Scientist: The target is a cyclophilin-like fold protein from Sutterella wadsworthensis: MQIELNASAAAENFAKRLPMKVVWEDFGKLERIARLSERLEVGRDPVVKSPVRGTFAYYVPWGNLCLFRIGGNAPSRDLVELGTVDETALQAVIQSGGREVELRTR

The starting nanobody, numbered sequentially along its chain, is: QVQLVESGGGLVQPGGRLRLSCAASGFTFSMYIMQWYRQSPGTERELVAAIGLSPDVTDYGDSVKGRFTISRDNAKTTVYLEMNSLKPEDTATYYCSAYRDREFYWGRGTQVTVSS

Where does it sit?

Colleague: Its framework and CDR3 meet target residues F27 to E31, with CDR3 also reaching target Y59 and W62. CDR2 lies along the target's I70–A74 loop. All structures and binding changes here are computed predictions, not observations.

Scientist: The first trial is R102I. This CDR3 arginine packs against target F27, Y59 and W62 and forms a salt bridge with E31. Is predicted binding better or worse?

Colleague: Far worse, with no reliable pose. Isoleucine probably lacks both the reach for those rings and the charge for E31.

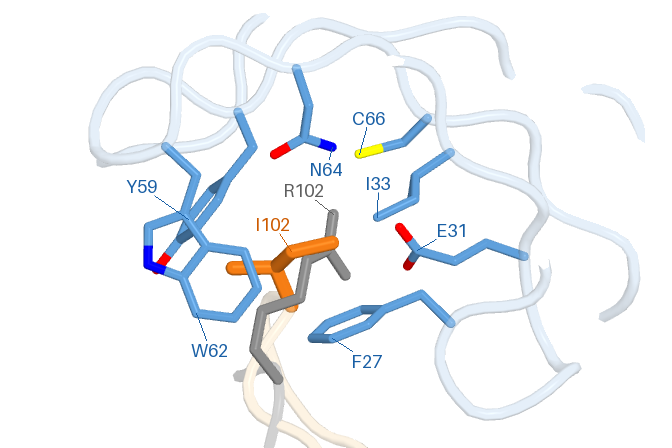
R102I near target F27, E31, Y59 and W62, with the old side chain gray, the new orange and target residues blue. Dashes in these pictures mark polar contacts in a single prediction; the description keeps to bonds found in a majority of the models.

Scientist: G52R replaces a CDR2 glycine that grazes target I70 and G71. Stronger, weaker or unchanged?

Colleague: Much weaker in the prediction, and its placement is uncertain. Arginine may be too bulky so near the target loop.

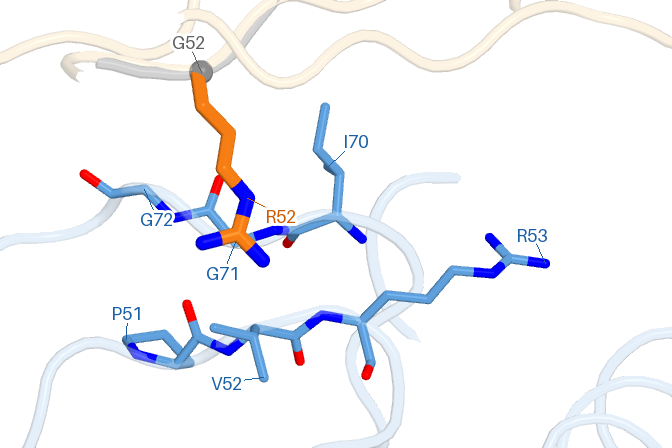
G52R, overlaid on the earlier pose, near target I70 and G71.

Scientist: L53R changes the CDR2 leucine resting on target G72 and N73. Gain, loss or wash?

Colleague: A predicted gain, making it the current lead. Arginine keeps that packing, hydrogen-bonds to the backbone of both residues and reaches A74. The broader grip probably helps.

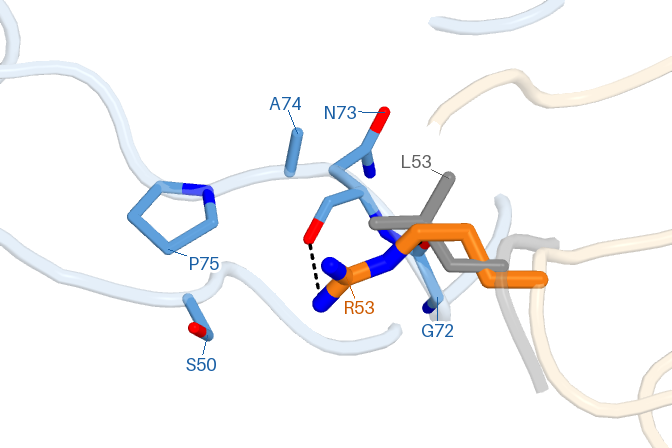
L53R beside target G72, N73 and A74.

Scientist: Take D59Y/R102G/F104I. In CDR2, binder D59 skims target R53, R69 and I70. In CDR3, R102 holds the aromatic rings and E31, while F104 lies against F27, G28 and L30. Should I expect a boost?

Colleague: No, expect a steep decline, with no dependable pose. Stripping both large CDR3 side chains could explain it, but this trial cannot apportion blame.

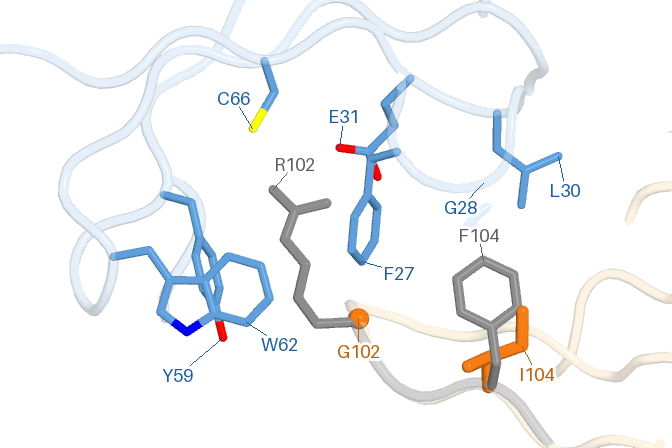
R102G/F104I, overlaid on the earlier pose, near target F27, L30, E31 and W62.

Scientist: Now R53I/P55E/Y99L. Binder R53 grips target G72 through A74, CDR2's P55 has no lasting contact, and CDR3's Y99 packs on F27 and L30 and hydrogen-bonds to E31. Does this improve, impair or maintain binding?

Colleague: It likely improves it, and all three edits enter the current lead. I53 makes a backbone-to-backbone hydrogen bond with target G72 and packs against N73 and A74. E55 stays free, L99 retains only F27, and binder V57 loses its packing on G71. These contacts don't explain the gain, and no single edit can claim it.

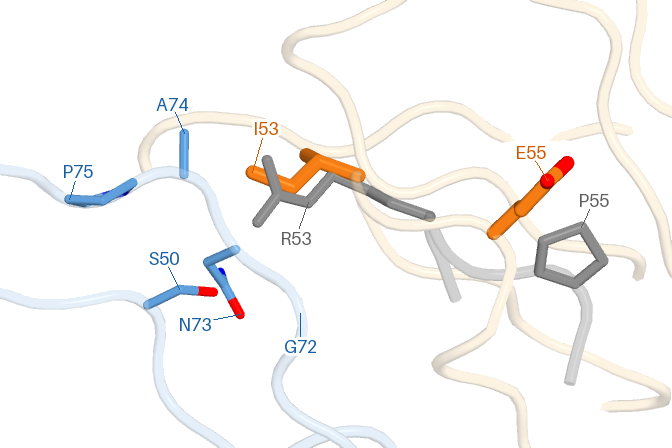
R53I/P55E near target G72, N73 and A74.

Scientist: Binder D59 now leans on target I70. Where does D59S stand against the current lead?

Colleague: Far behind in the prediction, without a trustworthy pose. Serine is shorter and uncharged, so it may lose both that packing and the attraction to target R53, which aspartate pairs with in the starting design.

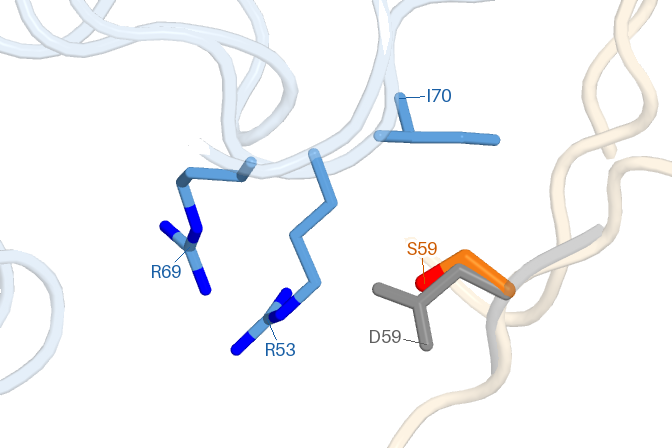
D59S, overlaid on the earlier pose, near target R53, R69 and I70.

Scientist: V57T alters a CDR2 valine that brushes target I70, G71 and G72. Better or worse?

Colleague: Predicted binding is worse. T57 packs against G72, while binder I33 loses its contact there. A hydroxyl in place of a methyl may be hard to satisfy in this spot.

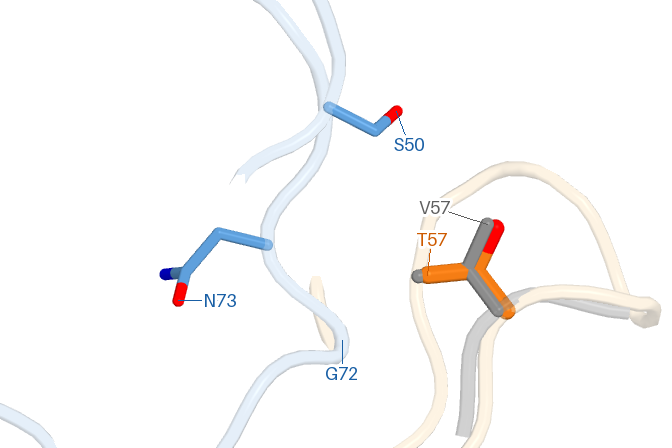
V57T near target G72 and N73, with the old binder overlaid on the new pose.

Scientist: What about R102G alone, at the arginine spanning target F27, Y59, W62 and E31? Stronger, weaker or unchanged?

Colleague: Predicted to be much weaker, with no settled pose. Glycine offers neither packing surface nor charge, and this edit suffices for a large loss without D59Y or F104I.

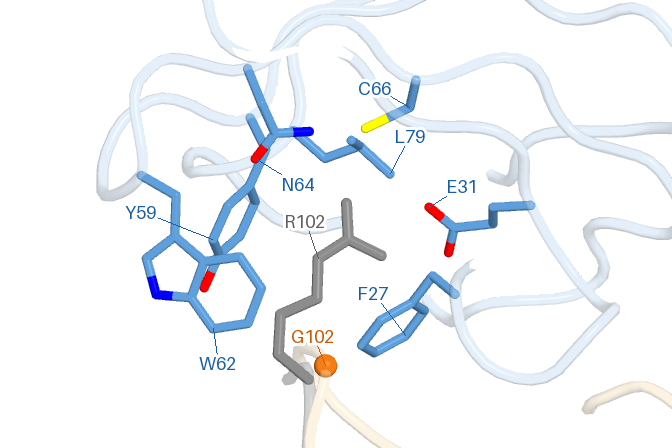
R102G, overlaid on the earlier pose, near target F27, E31, Y59 and W62.

Scientist: Consider G52D/D59E/R102V. Binder G52 grazes target G72, D59 rests on I70, and R102 has its rings and salt bridge. Gain, loss or wash?

Colleague: A large predicted loss, and the binder cannot be placed reliably. Losing arginine could be enough, so this says little about either acidic edit.

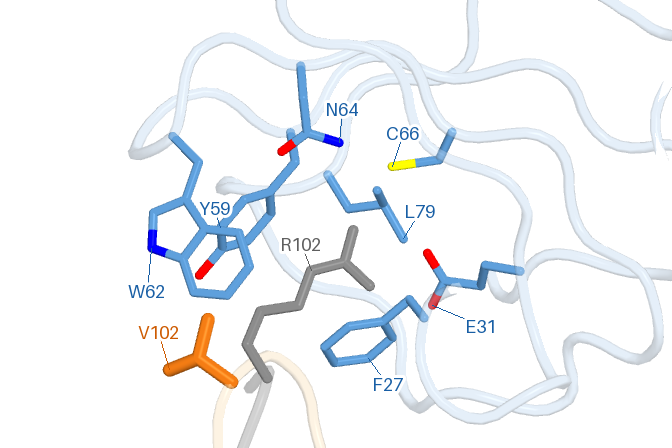
R102V, overlaid on the earlier pose, near target F27, E31, Y59 and W62.

Scientist: Binder I53 bonds to target G72 through its backbone and packs on N73 and A74. Should I expect I53T to boost binding?

Colleague: No, expect a decline. Threonine keeps the backbone bond and adds another hydrogen bond to G72, but gives up N73 and A74. That packing seems worth more than the added bond.

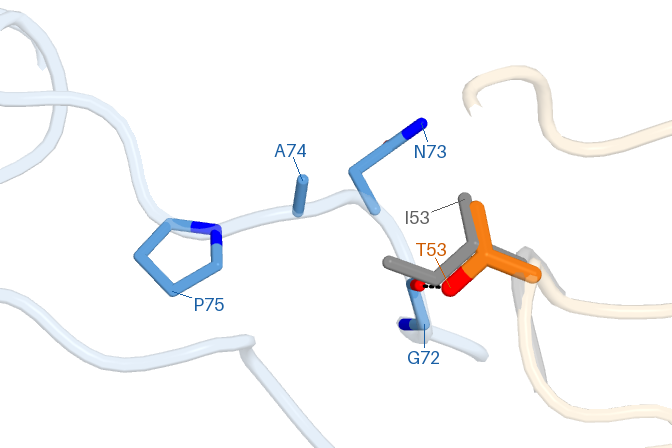
I53T beside target G72, N73 and A74.

Scientist: R102M puts methionine where arginine meets the target's rings and E31. What is your estimate?

Colleague: It likely impairs binding severely, and no convincing pose emerges. Methionine is long and flexible, so length alone seems insufficient. Arginine's flat, charged tip, suited to both aromatic rings and carboxylates, probably matters.

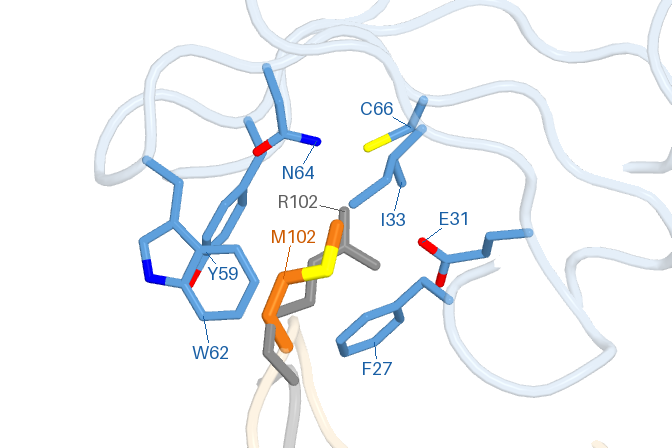
R102M near target F27, E31, Y59 and W62.

Scientist: I53V trims a carbon from the isoleucine touching target G72, N73 and A74. Where does it stand?

Colleague: Behind the current lead, by prediction. The backbone bond survives, but the N73 and A74 packing disappears. Valine is nonpolar yet loses the same contacts as threonine, which points to reach.

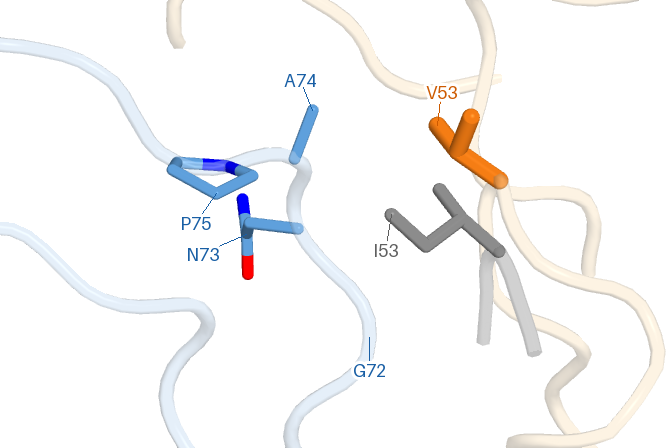
I53V beside target G72, N73 and A74.

Scientist: A50I enlarges a CDR2 alanine in faint contact with target L30 and I70. Better or worse?

Colleague: Worse, as modelled. I50 packs against both, and binder V57 gains I70. However, binder Q35 and L47 lose L30, and Y37 loses its hydrogen bond to the G28 backbone. The added bulk may wedge that face away.

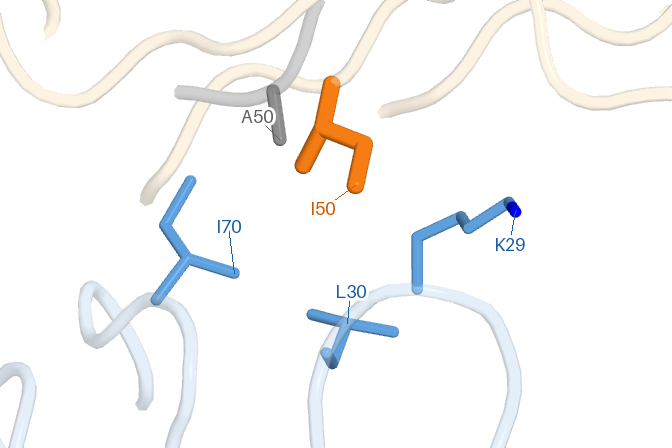
A50I near target K29, L30 and I70.

Scientist: Try I53N/E55G/L99Y. Binder I53 holds target G72 through A74, E55 has no stable partner, and L99 touches F27. Stronger, weaker or unchanged?

Colleague: Much weaker by prediction, with an unresolved pose. Asparagine might sacrifice packing and glycine might loosen CDR2, but their effects cannot be separated from that of restoring tyrosine.

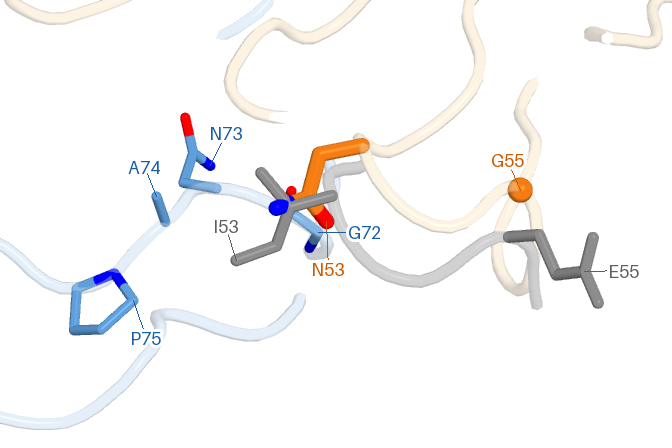
I53N/E55G near target G72, N73 and A74.

Scientist: M34L changes a CDR1 methionine with no persistent target contact. Gain, loss or wash?

Colleague: A large predicted gain, so this becomes the current lead. L34 also stays off the target. Binder Y37 gains packing on target G28, while F104 loses it and I33 loses G72. Those shifts hardly explain the gain. This position usually faces the nanobody's core, so leucine may help settle the binding loops.

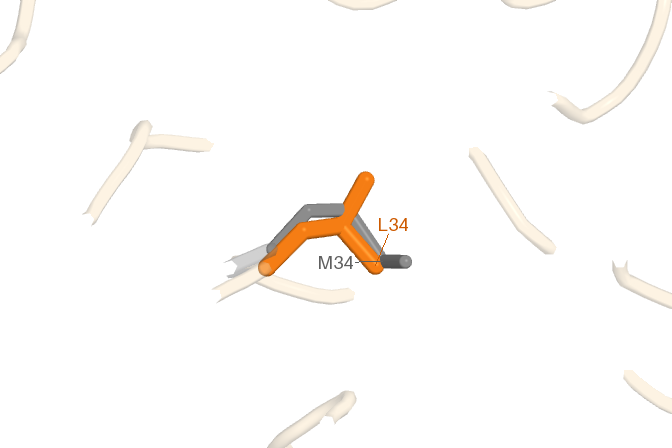
M34L, with no target residue close enough to be drawn.

Scientist: Now D59E/D101F/R102M. Binder D59 forms a salt bridge with target R53 and packs on I70, CDR3's D101 skims target Y59 and S76, and R102 holds the rings and E31. Should I expect a boost?

Colleague: No, expect a sharp decline, with no credible pose. R102M already causes a large predicted loss alone, so the other edits remain hard to judge.

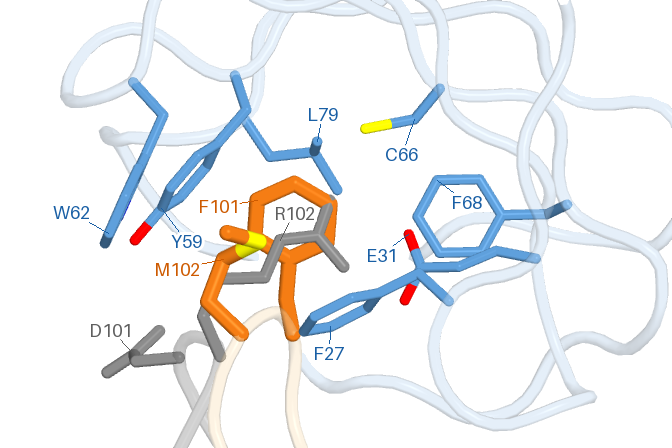
D101F/R102M, overlaid on the earlier pose, near target F27, E31, Y59 and W62.

Scientist: Which design is best overall?

Colleague: The one carrying M34L/L53I/P55E/Y99L. It has a confidently modelled interface and is predicted to bind far better than the start: QVQLVESGGGLVQPGGRLRLSCAASGFTFSMYILQWYRQSPGTERELVAAIGISEDVTDYGDSVKGRFTISRDNAKTTVYLEMNSLKPEDTATYYCSALRDREFYWGRGTQVTVSS

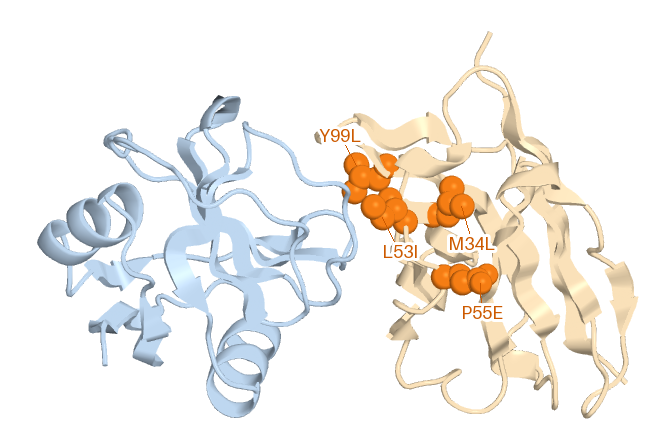
The final complex, with the target pale blue, the binder pale orange and side chains that differ from the start as orange spheres.

Scientist: So what does this target want from a binder?

Colleague: The predictions favor arginine at binder position 102, against target F27, Y59, W62 and E31, and aspartate at 59, beside target R53 and I70. Position 53 needs enough reach for target N73 and A74, as isoleucine or arginine provides. Valine is preferred to threonine at 57, and leucine to methionine at 34, away from the interface.

Binder Q35, Y37, L47, L99 and F104 cover the target's F27–L30 stretch with mostly nonpolar or aromatic side chains, though none is tested alone. The predictions argue against adding bulk at 50 or 52, shortening 53, putting serine at 59 or giving up R102.